Q: How does a binder grip a surface where exposed hydrocarbon lies among both acidic and basic side chains? That is the problem at this site on the bacterial ribonuclease VapC.

The target is: MIIDTSAIMAILRDEPDAPQLGEALTQAASVSISAATLVEACMAVEGRAGPPVRDRLERLLAAGRVEVVPFTAEHAAVAAEGWRRYGKGRHPAGLNLGDCFAYALARSRGEPLLFKGDDFSKTDVKAALQPHA

The starting minibinder is: SRMLLNKLRRELFKVQKRTAREPVGSPADVASLESISRQLKQLVADNPGDASIQRIAHFFIFLIDVRLDRWRAN

This is the structural model for those sequences.
């Protein structure tokens, strides 16, 4: 299972769907994040206050047993193709730069993506969380 | 055991769903989450060789900590 920044932030912000997103993490056989997605998550967390909020990301990655996967030239090609097909201003999915990093890893591995919102649901990646599970 | 973990999971999710939009937890809701956290910590201590219990219980403890931190900040 691949995790997107949107799912990470939903958990860290204690959004109403955080329990369901968290359960998907605990039930998955393995969890991976693109190194590029991790940079985006770090930046999103640091837009918040204080050491307790910064520590939450580290605790989440440890608790979820999240493996960081290097972002490769092959992933970059898949990310660029993802943008060509589903990118903001080109397709209703409206993927931004950060979305394309998570898309590339999920697409390259043929693994489901854990995300919040509707953007990735309009692409060819499989969703890890069912709307009514 | 796994049965206790599943019971604590259901209790946690019930409290979290009911109170998801509340900016501050009532004393009763805080006490409930702290009780669940204590029981999860005990379950971790009692099952050192069960990787599944360790993983799931630590994650639920983390979710409780995030909720309580949000309520304390408000």
């Amino acid at each position: 299972m691949i995790i997107d920044t949107s799912a990470i932030m939903a958990i860290l912000r204690d959004e109403p769907d955080a329990p369901q997103l968290g359960e998907a993490l605990t039930q998955a056989a393995s969890v991976s994040i693109s190194a590029a997605t991790l940079v985006e998550a770090c930046m999103a967390v640091e837009g918040r206050a204080g050491p307790p909020v910064r520590d939450r990301l580290e605790r989440l990655l440890a608790a979820g047993r999240v493996e960081v996967v290097p972002f490769t030239a092959e992933h970059a090609a898949v990310a660029a193709e993802g943008w060509r097909r589903y990118g903001k201003g080109r397709h209703p999915a409206g993927l931004n730069l950060g979305d394309c990093f998570a898309y590339a890893l999920a697409r390259s591995r043929g693994e489901p993506l854990l995300f919040k919102g509707d953007d990735f649901s309009k692409t060819d990646v499989k969703a890890a969380l069912q709307p009514h599970a | 055991s796994r049965m206790l973990l599943n019971k604590l999971r259901r209790e946690l999710f019930k409290v979290q769903k009911r109170t998801a939009r509340e900016p501050v937890g009532s004393p009763a809701d805080v006490a409930s989450l702290e009780s669940i956290s204590r029981q999860l910590k005990q379950l971790v201590a009692d099952n050192p060789g069960d990787a599944s219990i360790q993983r799931i219980a630590h994650f639920f403890i983390f979710l409780i900590d995030v909720r309580l931190d949000r309520w304390r900040a408000n």

A: It has to cover nonpolar patches while giving nearby charges suitable partners. Every structure and binding effect here is computed, not measured.

Q: Binder R67 forms a salt bridge with target D14. Does R67→M outperform the starting design?

A: No, it is predicted to underperform badly. Methionine still touches D14 but cannot pair with its charge, the likely cost.

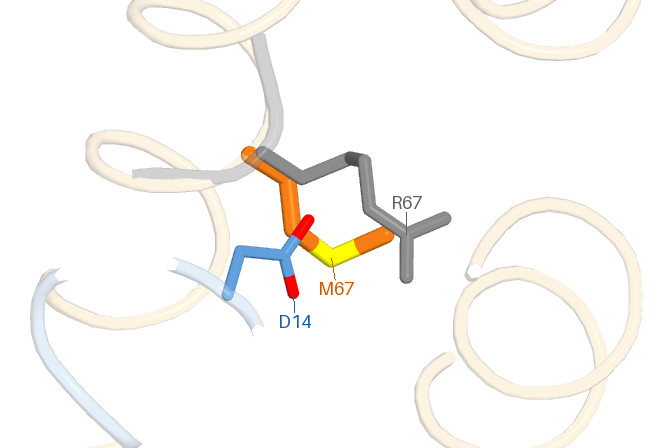
R67→M beside target D14, with the old side chain gray, the new one orange and target residues blue. The close-ups each come from a single predicted structure, whose polar contacts are dashed; some don't hold up in repeat predictions, and the text doesn't count them.

Q: Binder F13 rests on target P19 and E23, R21 grazes target P16, and R70 pairs with target D14. Would F13→L, R21→L and R70→Y change binding?

A: Yes, it is modelled as much weaker. L21 still grazes P16, but L13 loses E23 and Y70 has no steady partner. Either loss could matter.

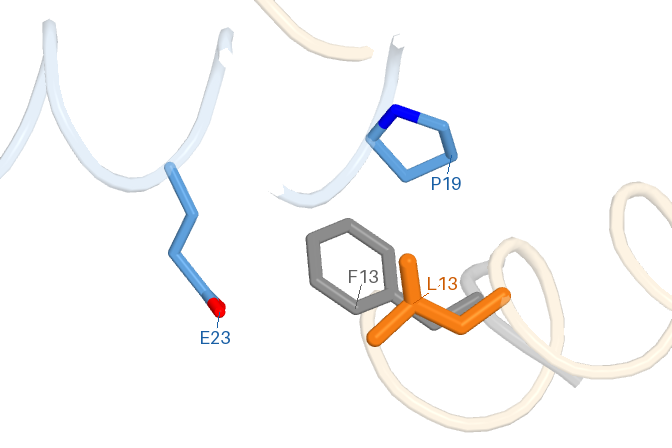
F13→L beside target P19 and E23.

Q: Binder A20 and, faintly, R21 touch target P16, while R55 hydrogen-bonds to target T26's backbone and lies against target R65. Does a mutant with A20→L, R21→M and R55→K bind less or more avidly?

A: Far less avidly, by prediction. L20 keeps P16, M21 loses it, and K55 bonds to target A28's backbone, still beside R65. These small changes offer no clear explanation.

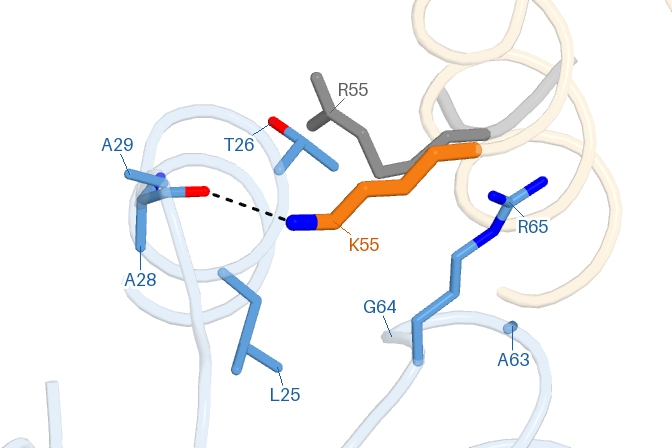
R55→K near target T26, A28 and R65.

Q: Binder A20 touches target P16, F59 covers target G22, L25, T26, L60 and A63, and D69 pairs with target R56. What's the verdict on A20→E, F59→G and D69→E?

A: Neutral: predicted binding is about unchanged, so the start remains the working design. E20 and G59 make little contact, but E69 pairs with both target R56 and R59, and binder F62 and L63 gain packing. Gains may offset losses.

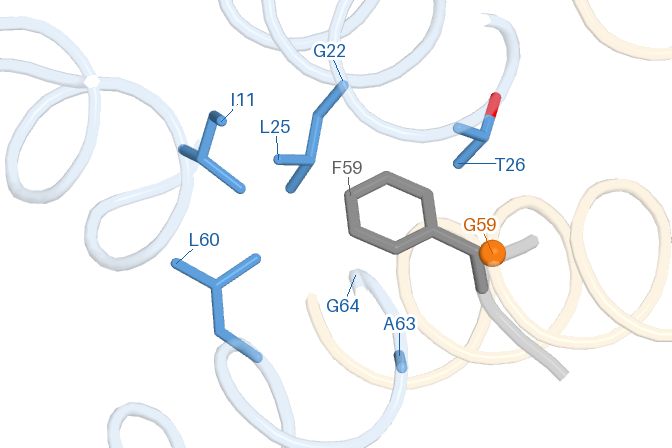
F59→G near target G22, L25, T26, L60 and A63.

Q: Could D69→P, at that bridge to target R56, weaken the interaction?

A: Yes, it is expected to weaken it greatly, and no reliable bound arrangement emerges. Proline removes the charge and probably distorts the binder's third helix.

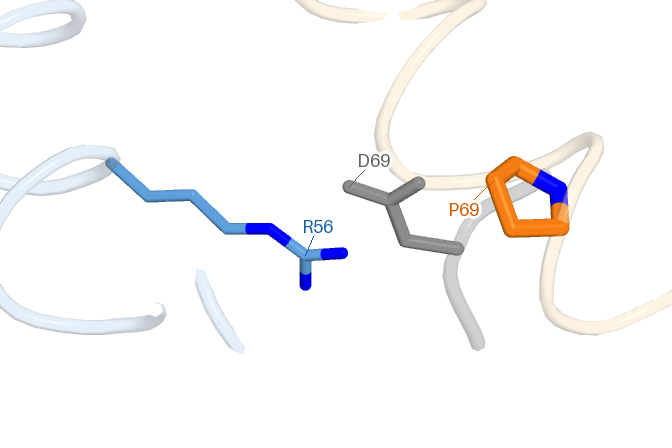
D69→P beside target R56.

Q: Binder R55 sits against target R65, a like charge. Does R55→W outperform the working design?

A: Yes, it is predicted to, and it is carried forward. Tryptophan lies against target T26, A63 and G64, plausibly replacing repulsion with nonpolar packing.

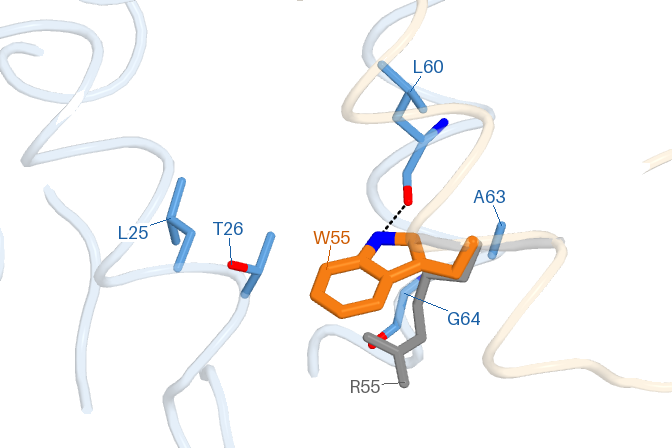
R55→W near target T26, A63 and G64, with the old binder laid onto the new pose.

Q: Binder F13 now touches target P19, G22 and E23; K17 touches target P19 and Q20 and pairs with E23; L63 grazes target I11. Would F13→Y, K17→F and L63→I alter binding?

A: Yes, computed binding is much weaker. Y13 makes only glancing contact, F17 keeps just P19, and I63 still grazes I11. Looser packing and the missing salt bridge may both contribute.

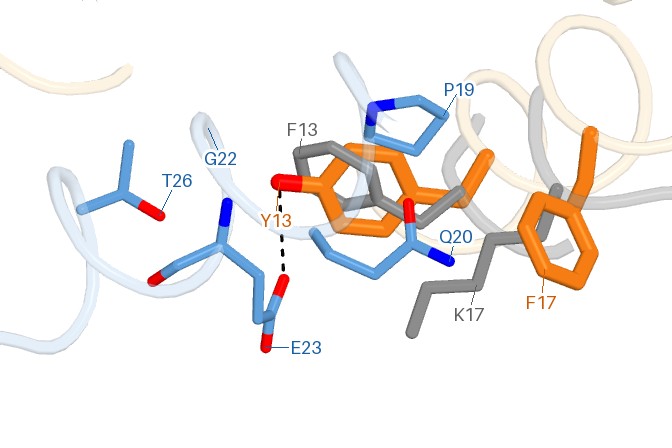
F13→Y and K17→F near target P19, Q20 and E23.

Q: Binder Q16 touches target P19, F59 covers target G22, T26 and L60, and L63 brushes target I11. With Q16→I, F59→L and L63→G, is binding less or more avid?

A: Far less avid in the prediction, with no dependable pose to interpret. Glycine might destabilize the helix, but no substitution is isolated.

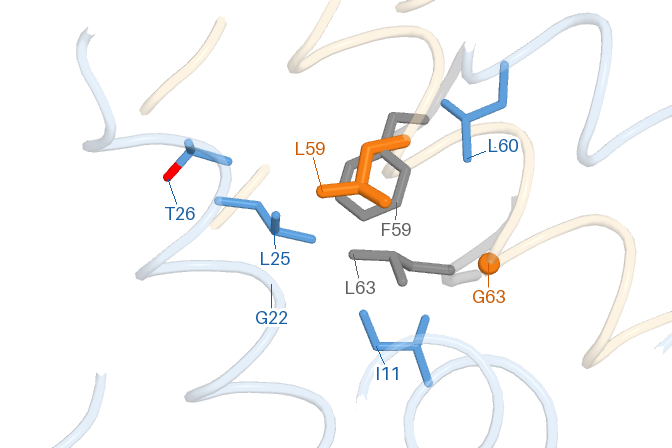
F59→L and L63→G near target I11, G22, T26 and L60.

Q: What's the verdict on Q16→L alone, at that contact with target P19?

A: Favourable: predicted binding improves, and L16 joins W55 in the working design. It still touches P19, whose nonpolar ring probably suits leucine better than an amide.

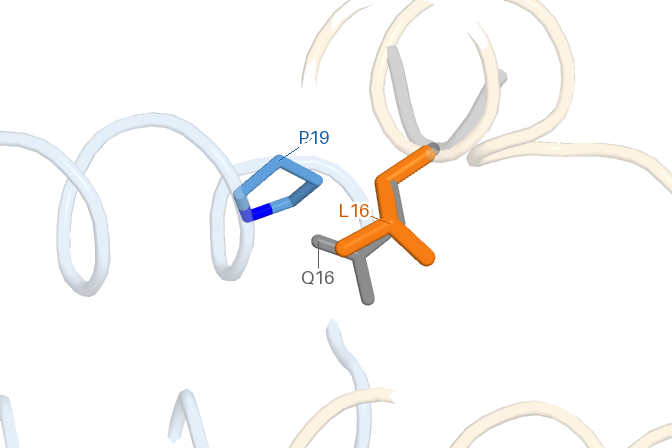
Q16→L beside target P19.

Q: Binder F13 covers target P19, G22 and E23, and A20 meets target P16. W55 now touches target T26, L60, R65 and V66, hydrogen-bonding to L60's backbone. Could F13→Y, A20→F and W55→V weaken the interaction?

A: Yes, a large loss is predicted, and the binder shifts. Y13 bonds to P19's backbone, F20 keeps P16, and V55 reaches only R65. Reduced packing at 13 and 55 may contribute.

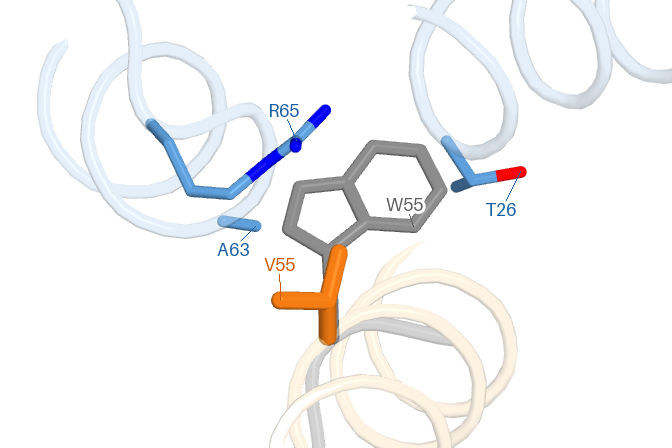
W55→V near target T26, A63 and R65, with the old binder laid onto the new pose.

Q: Starting from those same tryptophan contacts, does W55→F outperform the working design?

A: No, they are predicted to perform alike, so W55 stays. Phenylalanine covers target L60, A63, R65 and V66, suggesting that the hydrogen bond is dispensable.

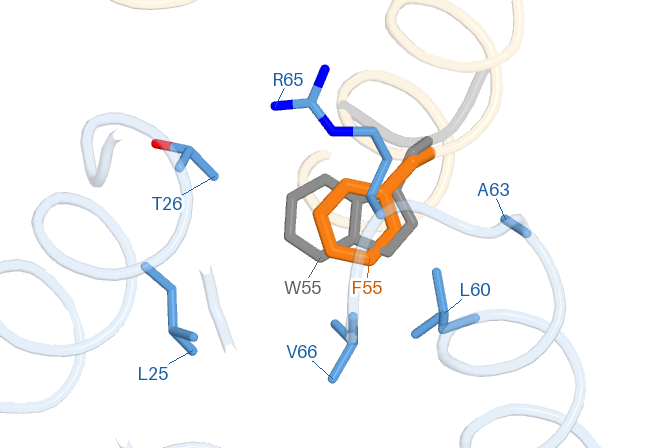
W55→F near target L60, A63, R65 and V66.

Q: Binder L16 rests on target P19. Would the L16→N mutant bind any differently?

A: Yes, far more weakly, as modelled. Asparagine still touches P19, which again points to a preference for hydrocarbon over an amide.

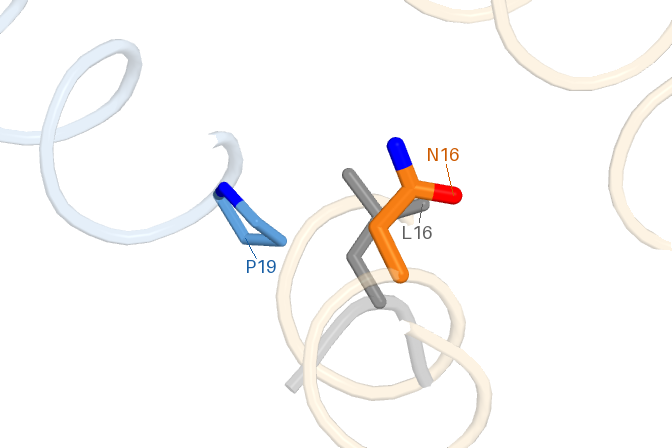
L16→N beside target P19.

Q: Binder R9 only skims target E23 and Q27. Does the R9→F mutant bind less or more avidly?

A: Much less avidly, the prediction says. Phenylalanine settles against E23, perhaps a poor neighbour for a carboxylate, and binder W55 loses its hydrogen bond. Neither clearly explains so large a drop.

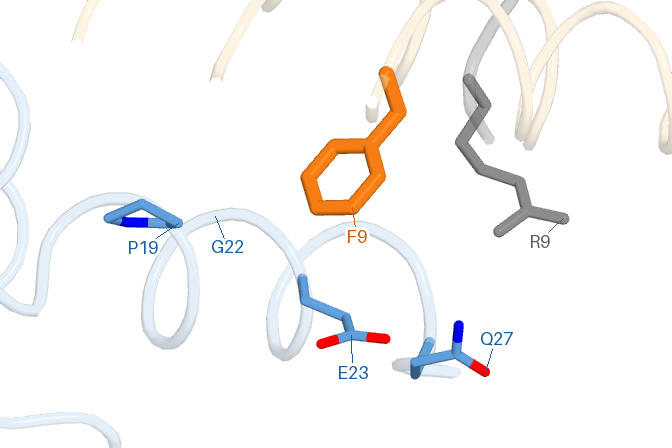
R9→F near target E23 and Q27.

Q: Binder K17 pairs with target E23, F59 covers target G22, L25, T26 and L60, and F62 touches target R56. What's the verdict on K17→F, F59→M and F62→H?

A: Unfavourable, with weaker predicted binding. M59 keeps the same partners and H62 adds target L12 and L60, but F17 loses the salt bridge, a plausible though unisolated cause.

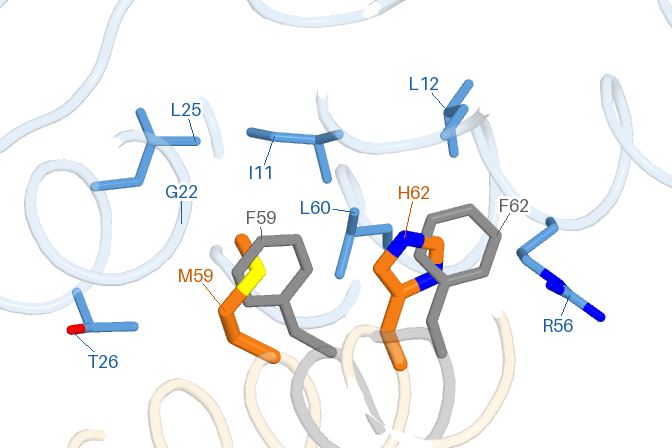
F59→M and F62→H near target L12, L25, R56 and L60.

Q: Binder F62 leans on target R56, while R67 and R70 both pair with target D14. Could F62→I, R67→Y and R70→E weaken the interaction?

A: Yes, severe weakening is expected, and the mutant cannot be placed with confidence. Removing both positive partners of D14 and adding an acid is a likely reason.

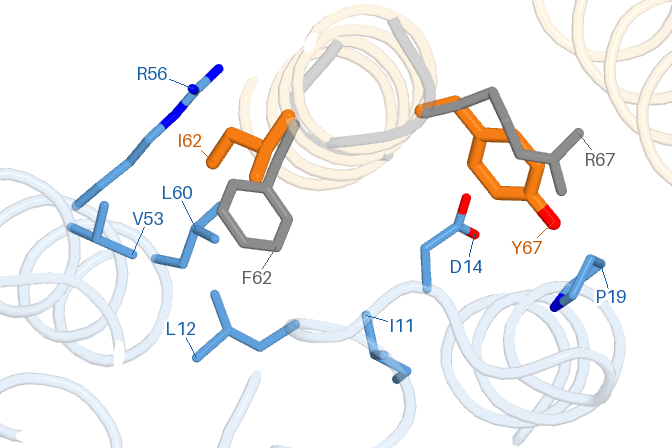
F62→I and R67→Y near target D14 and R56, with the mutant laid onto the earlier design's pose.

Q: Does R67→H alone, at one of those bridges to target D14, outperform the working design?

A: No, it is predicted to underperform. Histidine hydrogen-bonds to D14 but is mostly uncharged, so it probably replaces arginine only in part.

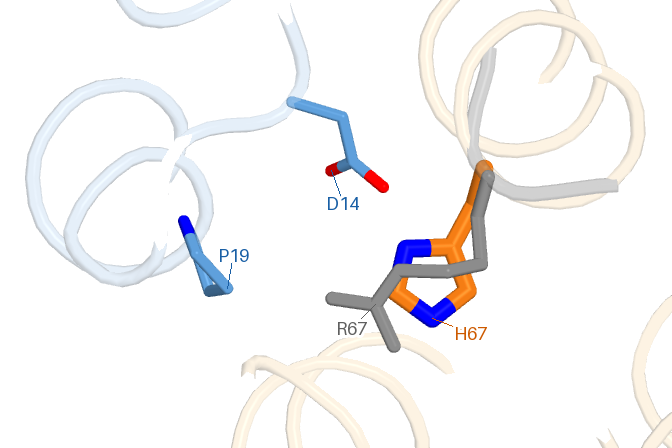
R67→H near target D14 and P19.

Q: Binder W55 touches target T26, L60, R65 and V66, F59 covers target G22, L25, T26 and L60, and F60 meets T26. Would W55→M, F59→I and F60→M change binding?

A: Yes, it is predicted to be stronger, and all three are kept. M55 touches target G64, I59 covers target L25, T26, A63 and G64, and M60 grazes T26. Binder R9 and F13 also reach T26, and binder H58 meets A63. Slimmer side chains may let the helices settle better, though none earns individual credit.

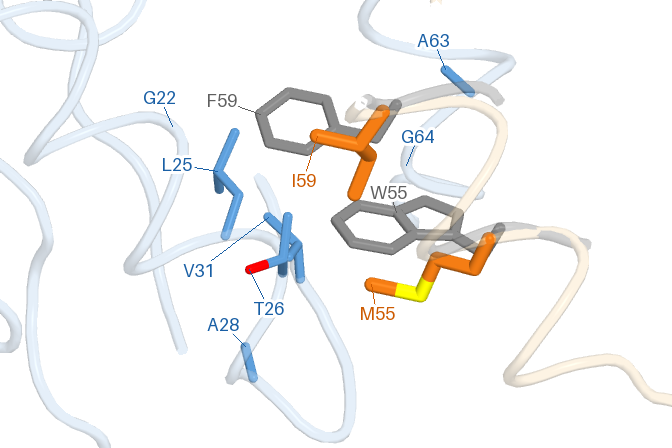
W55→M and F59→I near target L25, T26, A63 and G64, with the old binder laid onto the new pose.

Q: Which design comes out best overall?

A: That one, carrying Q16→L, R55→M, F59→I and F60→M relative to the start. Its predicted binding is far better than the start's, and its interface is confidently modelled.

Its sequence is: SRMLLNKLRRELFKVLKRTAREPVGSPADVASLESISRQLKQLVADNPGDASIQMIAHIMIFLIDVRLDRWRAN

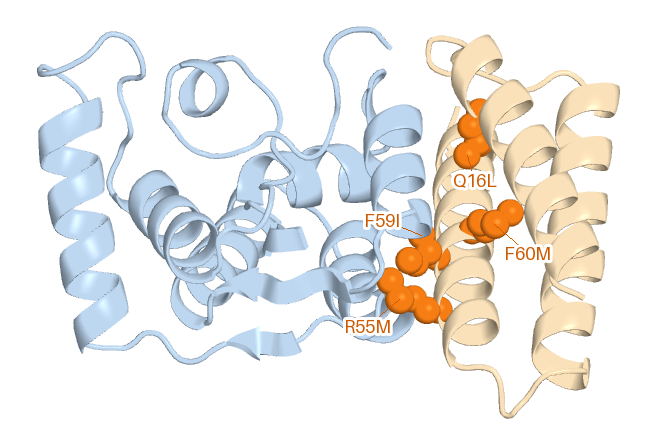
The whole final complex, with the target pale blue, the binder pale orange and side chains that differ from the start as orange spheres.

Q: What does this target want from a binder?

A: The predictions favor nonpolar packing flanked by matched charges. On the binder's first helix, that means phenylalanine at 13 and leucine at 16 over target P19, lysine at 17 for target E23, and arginine at 9. On the third helix, arginines at 67 and 70 meet target D14, while acids at 65 and 69 and the ring of F62 face target R56 and R59. Binder positions 55 and 59 do best with nonpolar side chains near target T26 and G64, and these need not be aromatic.

Single substitutions argue against an amide at 16, arginine at 55, phenylalanine at 9, proline at 69 and loss of the charge at 67. The other preferences rest on contacts and combined substitutions, so they are less certain.